Substitutions in a nanobody against a UspA domain protein

The target is a UspA domain protein from Nitrosotalea, possibly a single domain of it: MFKHIFVPYDGSNYSKHAFQVALEIATKFGSKITLVTCLFRPPEDESFYISEHIKNMDSLKNNAIIDLARLQEIAKVNKISADVHVMSCNSAVEALTTFANSNKVDLIVMGTRGNTGFKPLLLGSVSIGVSQHATCPILLVK

The starting nanobody, numbered sequentially along its chain, is: QVQLVETGGGLVQPGGSLRLSCTASGFTFSEFWMTWYRQAPGKQRELVAVIDSSGSNTNYTDSVRGRFTISRDNTKNMVYLQMNSLKPEDTAVYYCNVAGSSSWGQGTQVTVSS

In silico complex, binder last:
């Protein structure tokens, strides 16, 4: 029974579709939703060069929080409880699968691609990696 | 690229009605949920109404429930907001958008004053 749905979100049309599909499922099953945005932090050797990159990460975190709050409001109007999280991560696959396992998520709904996916490929690298490592059902949304 | 054009705003007396229209282009309109937001002077933009991709499921904030109706026409790529029993607190710039999007059009001004 799908009671806790996890939605990785990066602002792409794929992730917008995934969120909308998750809302439809949540309405029918009485589920709660957790929305997560991963922000890539630079490798340690690159972070020595740029203090401006650290300041840009704070701006990216704030923008992600604002974007997720907008989705949370849409969920609330549809009477769906939605938690939102922004994570800094080295690997989206590792962060998303660890988060899903730790929070007892029972369905992952995610886009087939993200903001940087190549159009000839049917699946992006994050969706492939999460599909291979997740311990719960996953629904990929085109 | 996504384009959203809101029309139908104007000046109206309390108790009056307006119908807002939104023409959408640059995406497959019938696949996406659509929203209306509003922004009053000095306030943050707030969600008003949501409609699913087929138009069969609609939801509203409490302040407009029973007075406003969202609808869509997937053959014309349009979303509408019928606003009845308008109140001064409904005065705002109204925006349509794809659900979850942060890209905004120009909006349409609605002013309710006696």
């Amino acid at each position: 029974m799908f009671k806790h749905i996890f939605v990785p979100y990066d602002g792409s049309n794929y992730s917008k579709h995934a969120f909308q599909v998750a809302l439809e499922i949540a309405t029918k099953f009485g589920s709660k939703i957790t929305l997560v945005t991963c922000l890539f932090r630079p490798p340690e050797d690159e972070s020595f060069y740029i203090s401006e990159h650290i300041k840009n990460m704070d701006s990216l975190k704030n923008n992600a929080i604002i974007d997720l709050a907008r989705l949370q409001e849409i969920a609330k109007v549809n009477k769906i409880s939605a938690d939102v999280h922004v994570m800094s991560c080295n690997s989206a696959v590792e962060a998303l699968t660890t988060f899903a396992n730790s929070n007892k998520v029972d369905l992952i709904v995610m886009g087939t691609r993200g903001n940087t996916g190549f159009k000839p490929l049917l699946l992006g690298s994050v969706s492939i990696g999460v599909s291979q490592h997740a311990t719960c059902p996953i629904l990929l949304v085109k | 690229q996504v384009q959203l054009v809101e029309t139908g705003g104007g000046l109206v007396q309390p108790g009056g009605s307006l119908r807002l229209s939104c023409t959408a282009s640059g995406f497959t309109f019938s696949e996406f949920w659509m929203t209306w937001y509003r922004q009053a002077p000095g306030k943050q933009r707030e969600l008003v109404a949501v409609i699913d991709s087929s138009g069969s499921n609609t939801n509203y904030t409490d302040s407009v429930r029973g007075r406003f109706t969202i609808s869509r026409d997937n053959t014309k790529n349009m979303v509408y907001l019928q606003m009845n029993s308008l109140k001064p607190e409904d005065t705002a710039v109204y925006y349509c958008n794809v659900a979850g999007s942060s890209s905004w059009g120009q909006g349409t001004q609605v002013t309710v004053s006696s």

Every structure and every effect on binding described here comes from computation, not from experiment.

Does the S102->N variant improve predicted binding to the target? No, it is about the same. The binder's S102, in CDR3, only grazes the target's D67 and R70. Asparagine reaches far enough to rest against R70, but that contact brings no clear benefit, and the starting design remains the parent.

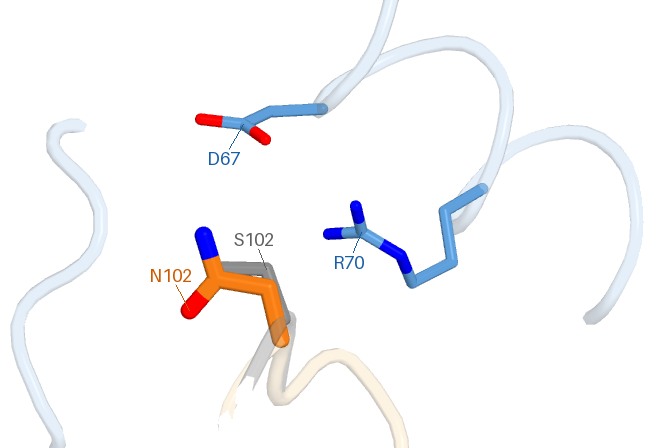
S102->N beside the target's D67 and R70, with the old side chain gray, the new one orange and target residues blue. In every panel, a dashed line is a polar contact in that particular model; the discussion ignores those that don't recur across predictions.

What does W33->K + S53->K do to predicted binding strength? It decreases sharply. In the parent, W33 of CDR1 lies against the target's Q20, L23 and E24, hydrogen bonding to E24 and making a backbone hydrogen bond with Q20. S53 of CDR2 just brushes E24. Lysines might seem good partners for that glutamate, yet the variant cannot be placed reliably on the target. Losing the broad tryptophan ring is a plausible cause, though the substitutions are not separated.

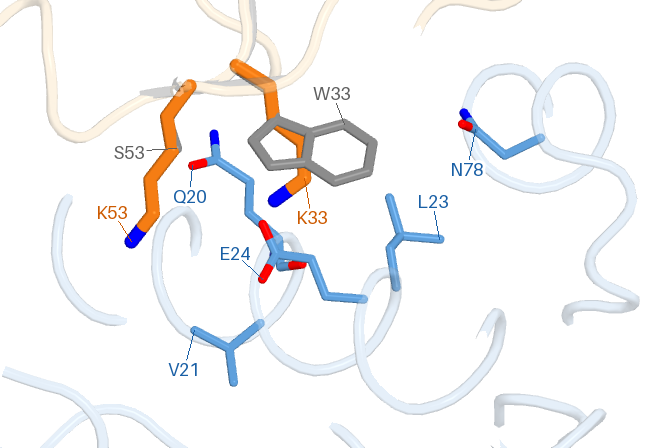
W33->K + S53->K laid onto the parent's pose, with the target's Q20, V21, L23, E24 and N78.

Is N59->Y tolerated without loss of predicted affinity? No, much of it is lost. The binder's N59, in CDR2, sits against V77 and N78 on a target helix and hydrogen bonds to N78. With tyrosine, no dependable pose emerges. The ring may be unable to reproduce the close polar fit of a small amide.

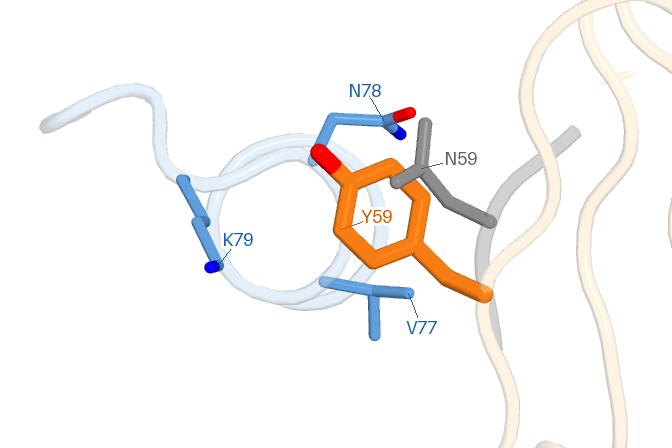
N59->Y near the target's V77, N78 and K79.

Is computed binding increased, decreased or unchanged by S102->L? Greatly decreased. Serine's light touch on the target's D67 and R70 gives way to an uncertain binding arrangement. Since the similarly sized asparagine is tolerated, the likely trouble is a branched, nonpolar side chain beside charged groups to which it cannot hydrogen bond.

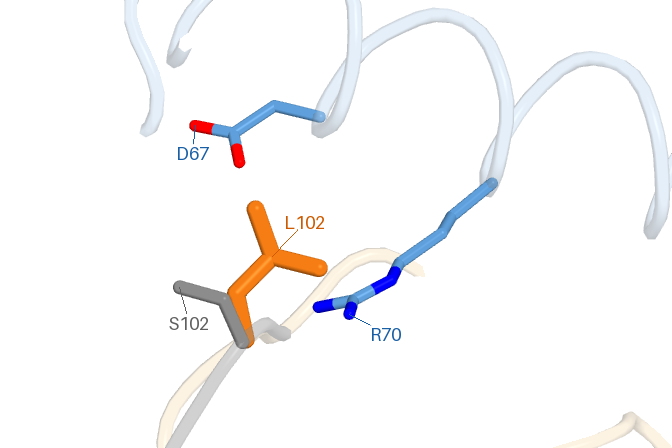
S102->L beside the target's D67 and R70.

Does V50->I represent an improvement in modelled binding? No, a regression. The binder's V50, in CDR2, is in marginal contact with the target's I74, V77 and N78. An extra methylene could in principle fill out this partly hydrophobic patch, but the variant has no trustworthy pose. Space may be tight, although the contacts do not establish that.

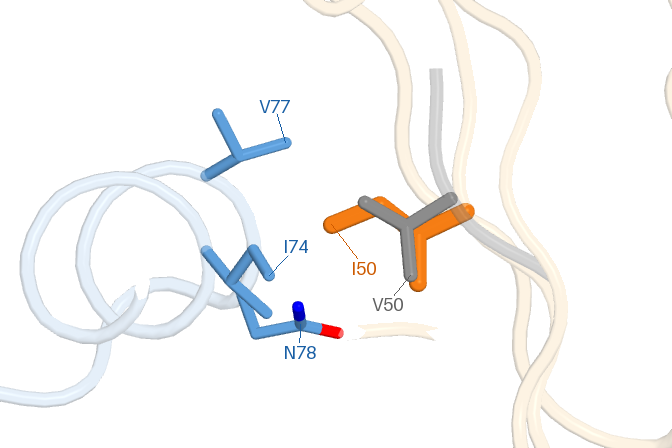
V50->I with the target's I74, V77 and N78.

How does S101->E affect predicted binding strength? It increases. S101, in CDR3, only skims the target's K16 and R70, whereas glutamate forms a salt bridge with K16. A longer, negative side chain suits these positive surroundings, which probably explains the gain. Elsewhere, the binder's F32 settles against K16 and its W104 against R70, while W33 loses its hydrogen bond to the target's E24. This variant becomes the parent.

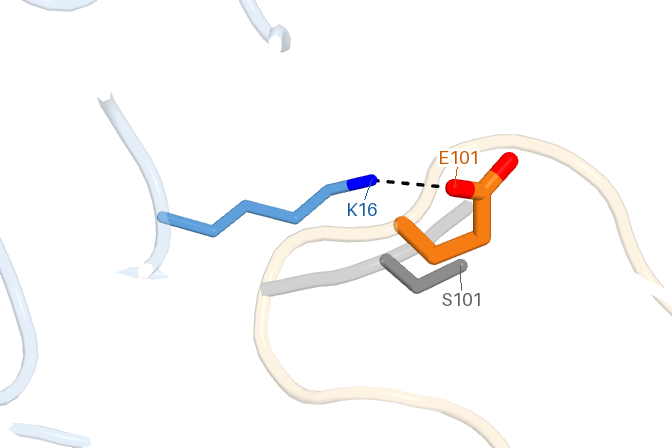
S101->E with the target's K16.

Can E31->G be made without losing predicted affinity? No, affinity falls. E31, in CDR1, leans on the target's H17, and glycine keeps only faint contact with H17 and Q20. The binder's W33 regains its hydrogen bond to E24, but the F32 contact with K16 and the W104 contact with R70 disappear. Removing the side chain may both sacrifice packing and loosen the loop.

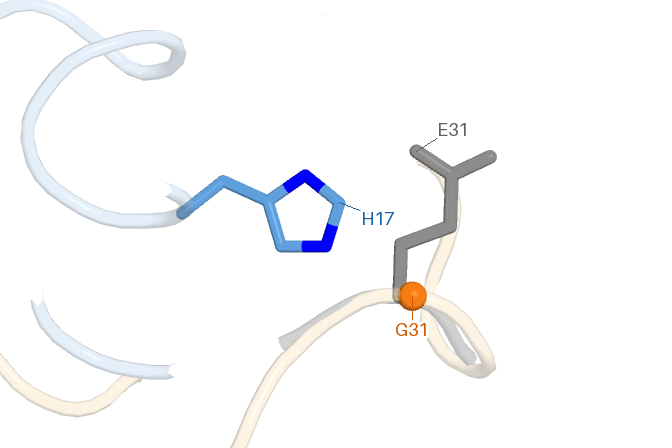
E31->G with the target's H17.

Does F32->I raise computed binding, lower it or leave it unchanged? It lowers it greatly. The binder's F32, in CDR1, spreads across the target's N13, K16 and H17, while isoleucine contacts Q20 instead. The binder's E31 comes off H17, and its framework residue L47 loses a backbone hydrogen bond with the target's E73. Hydrogen bonds gained by W33 to E24 and by the binder's A99 to Q20 do not compensate. A flat ring seems to cover this helix surface better than a branched chain.

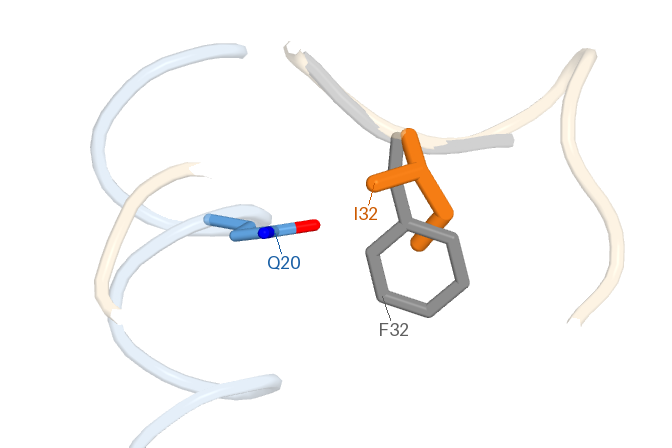
F32->I with the target's Q20, the old binder laid onto the new pose.

Is F32->W + V98->A an improvement in predicted binding? No, a step back. Tryptophan keeps the target's K16 and H17, adds Q20 and hydrogen bonds to H17, but leaves N13. In CDR3, V98 grazes K16, whereas alanine makes no lasting contact. The binder's W33 and S53 gain hydrogen bonds to E24, yet E31 slips off H17, and backbone hydrogen bonds from L47 to the target's E73 and from G100 to the target's Y9 are lost. Either substitution could be responsible for the shift.

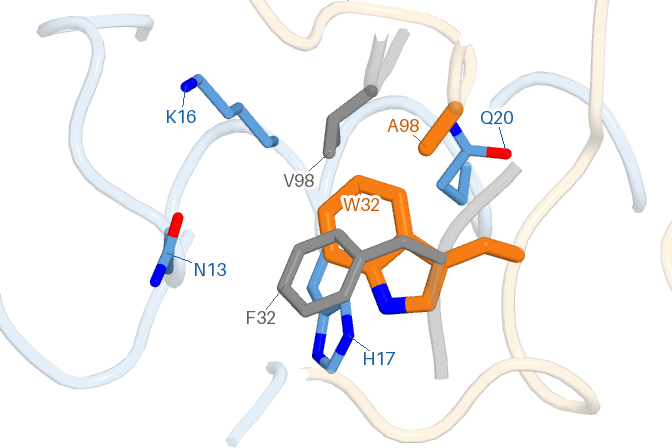
F32->W + V98->A with the target's N13, K16, H17 and Q20.

What is the impact of W33->Q on modelled binding strength? It drops steeply. Tryptophan's packing across the target's Q20, L23 and E24 is replaced by no reliable pose at all. Glutamine can hydrogen bond but offers little hydrophobic surface. As a lone substitution, this shows that the predicted interface depends on W33, probably through its large ring.

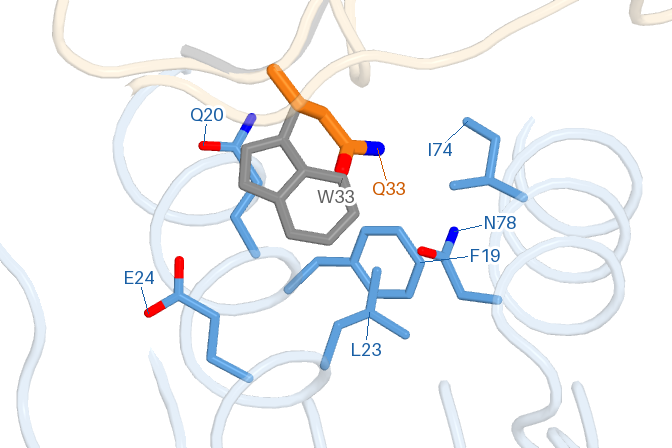
W33->Q laid onto the parent's pose, with the target's F19, Q20, L23, E24, I74 and N78.

Is N59->A tolerated with predicted affinity intact? No, the loss is large. Alanine cannot supply asparagine's hydrogen bond to the target's N78 and has less surface for V77, and the complex becomes uncertain. A small side chain fares as poorly as tyrosine, so crowding alone cannot explain this position's sensitivity.

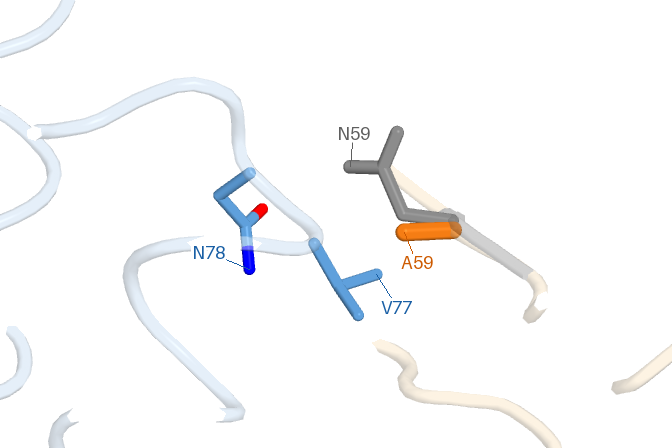
N59->A laid onto the parent's pose, with the target's V77 and N78.

Is computed binding higher, lower or unchanged with F27->Y + N59->L? Much lower. The binder's F27, in CDR1, has no consistent contact with the target, and the variant yields no convincing pose. Leucine approximates asparagine's size but cannot hydrogen bond to the target's N78. The other results at position 59 make it the likelier cause, though an effect of Y27 cannot be excluded.

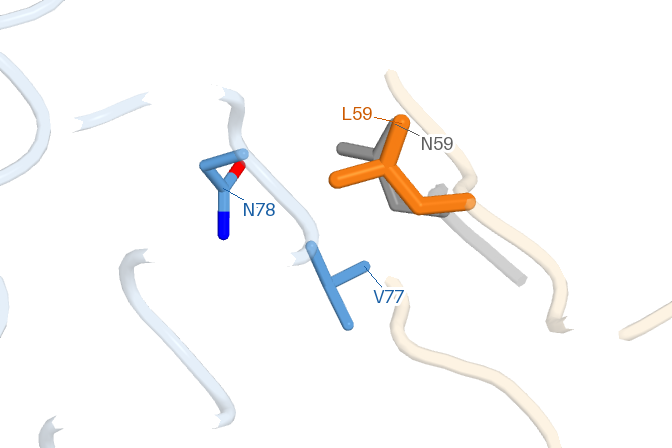
The N59->L substitution with the target's V77 and N78.

Does N59->D improve predicted binding? No, it is a severe regression, again without a dependable pose. Aspartate has nearly the shape that asparagine presents to the target's V77 and N78, but it is charged and its side chain cannot donate a hydrogen bond. Taken together, the substitutions here suggest that the site needs a compact, neutral amide.

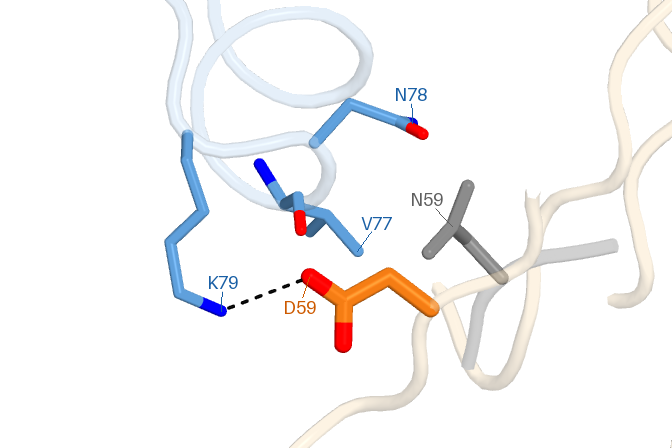
N59->D near the target's V77, N78 and K79.

What happens to expected binding strength with W33->L + S102->T? It decreases greatly, and the binder's placement is uncertain. Leucine is hydrophobic but lacks tryptophan's breadth over the target's Q20, L23 and E24. Threonine adds a branch where serine lightly meets D67 and R70. Both positions have already proved sensitive, so the loss cannot be assigned to either.

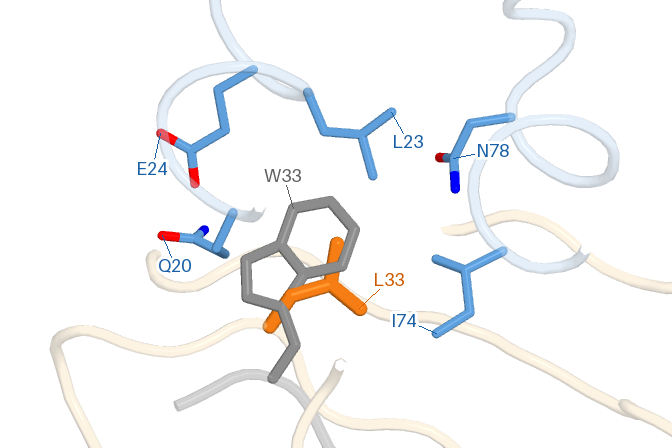
The W33->L substitution with the target's Q20, L23, E24, I74 and N78.

Is D52->N + S102->N tolerated without loss of predicted affinity? Yes, and it even improves. D52, in CDR2, has no steady contact in the parent, and in the starting design it lies near the like charge of the target's E24. Asparagine removes that charge and hydrogen bonds to E24. N102 turns serine's slight contact into a hydrogen bond with the target's D67.

Elsewhere, the binder's W33 regains its hydrogen bond to E24 and A99 makes a backbone hydrogen bond with Q20, while E31 stops packing on H17 and F32 leaves N13 and K16. S102->N alone made little difference earlier, which points toward D52->N, but the parent differed then and the two may cooperate. Both are carried forward in the new parent.

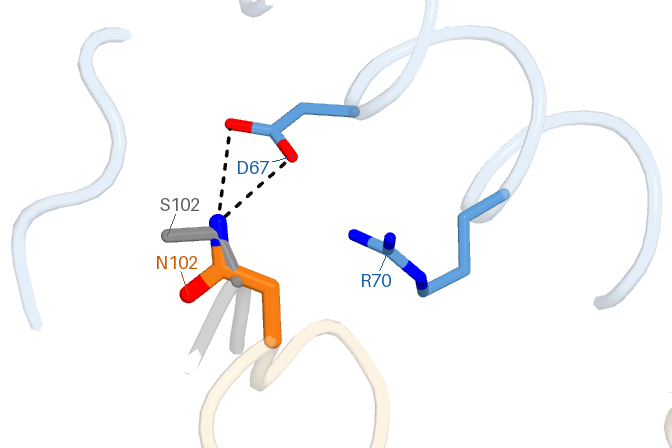
The S102->N substitution with the target's D67 and R70.

Does W33->Y + G100->N increase, decrease or preserve computed binding? It decreases it greatly. Tyrosine keeps the backbone hydrogen bond and packing at the target's Q20, but moves toward F19 and I74, abandoning L23, E24 and N78. G100, in CDR3, only brushes the target's Y9, K16, R70, L71 and I74. Asparagine there lies against R70 and L71 and hydrogen bonds to R70 and the backbone of D67.

The binder's E31, F32 and N97 also gain contacts, while A99 and N102 lose their hydrogen bonds to Q20 and D67. New contacts evidently do not guarantee a better prediction. The smaller ring or the loss of a flexible glycine could each be at fault.

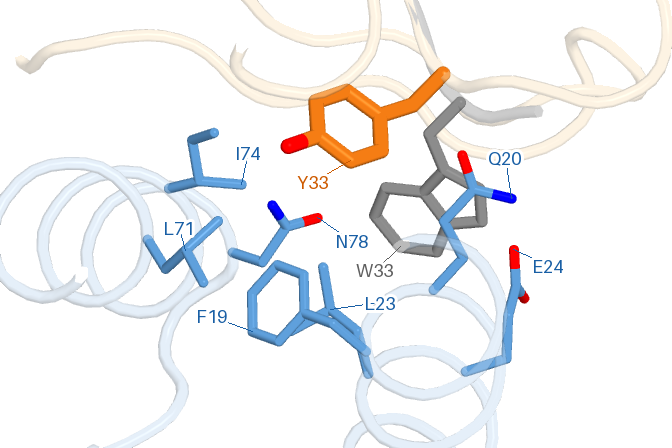
The W33->Y substitution with the target's F19, Q20, L23, E24, L71, I74 and N78.

Does A99->L represent an improvement in predicted binding? Yes, an improvement. A99, in CDR3, offers a backbone hydrogen bond with the target's Q20. Leucine instead nestles among K16, F19, Q20, L71 and I74, apparently filling a largely hydrophobic hollow between helices that alanine is too short to occupy. The binder's E31 gains hydrogen bonds with H17 and Q20, and F32 returns to N13, although W33 loses its hydrogen bond to E24. The substitution is kept.

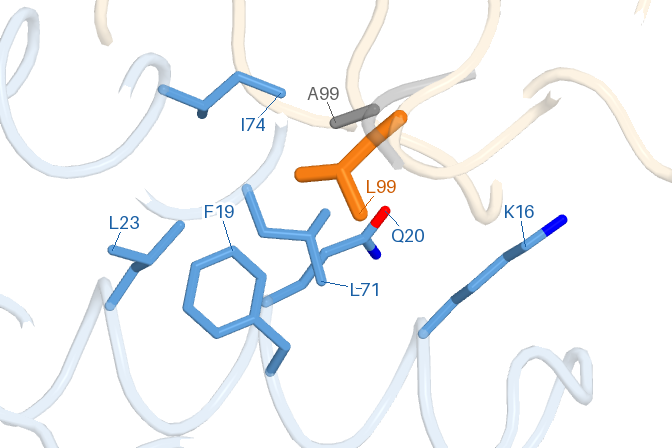
A99->L with the target's K16, F19, Q20, L23, L71 and I74.

The best design overall carries D52->N + A99->L + S101->E + S102->N. It has a confidently modelled interface and is predicted to bind far better than the starting nanobody.

Its sequence is: QVQLVETGGGLVQPGGSLRLSCTASGFTFSEFWMTWYRQAPGKQRELVAVINSSGSNTNYTDSVRGRFTISRDNTKNMVYLQMNSLKPEDTAVYYCNVLGENSWGQGTQVTVSS

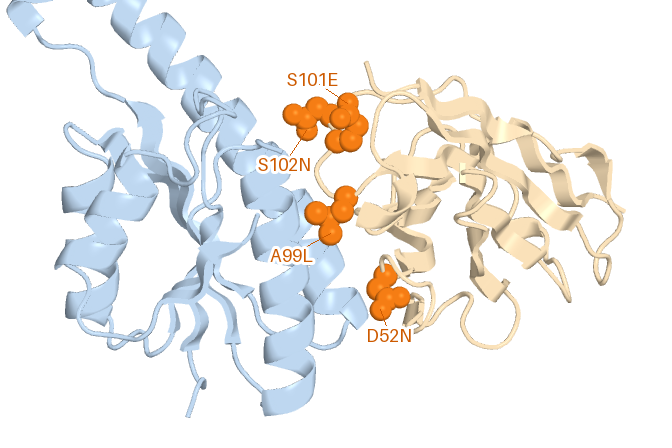
The final complex, with the target pale blue, the binder pale orange and side chains that differ from the start as orange spheres.

What, then, does this target want from a binder? The predictions favor broad side chains along the helix running from its N13 to E24: tryptophan at binder position 33 over Q20, L23 and E24, phenylalanine at 32 over N13, K16 and H17, and E31 against H17. They favor leucine at 99, reaching the target's F19, L71 and I74, while the binder's T35, L47 and V50 also gather around I74.

Around that packing, they favor closely matched polar groups: asparagine at 59 for the target's N78, glutamate at 101 for K16 and, supported as a pair, asparagines at 52 for E24 and at 102 for D67 and R70. They argue against replacing W33 or N59, trading the ring at 32 for isoleucine, stripping the side chain from 31, enlarging V50 to isoleucine, or putting leucine beside the charges that face position 102.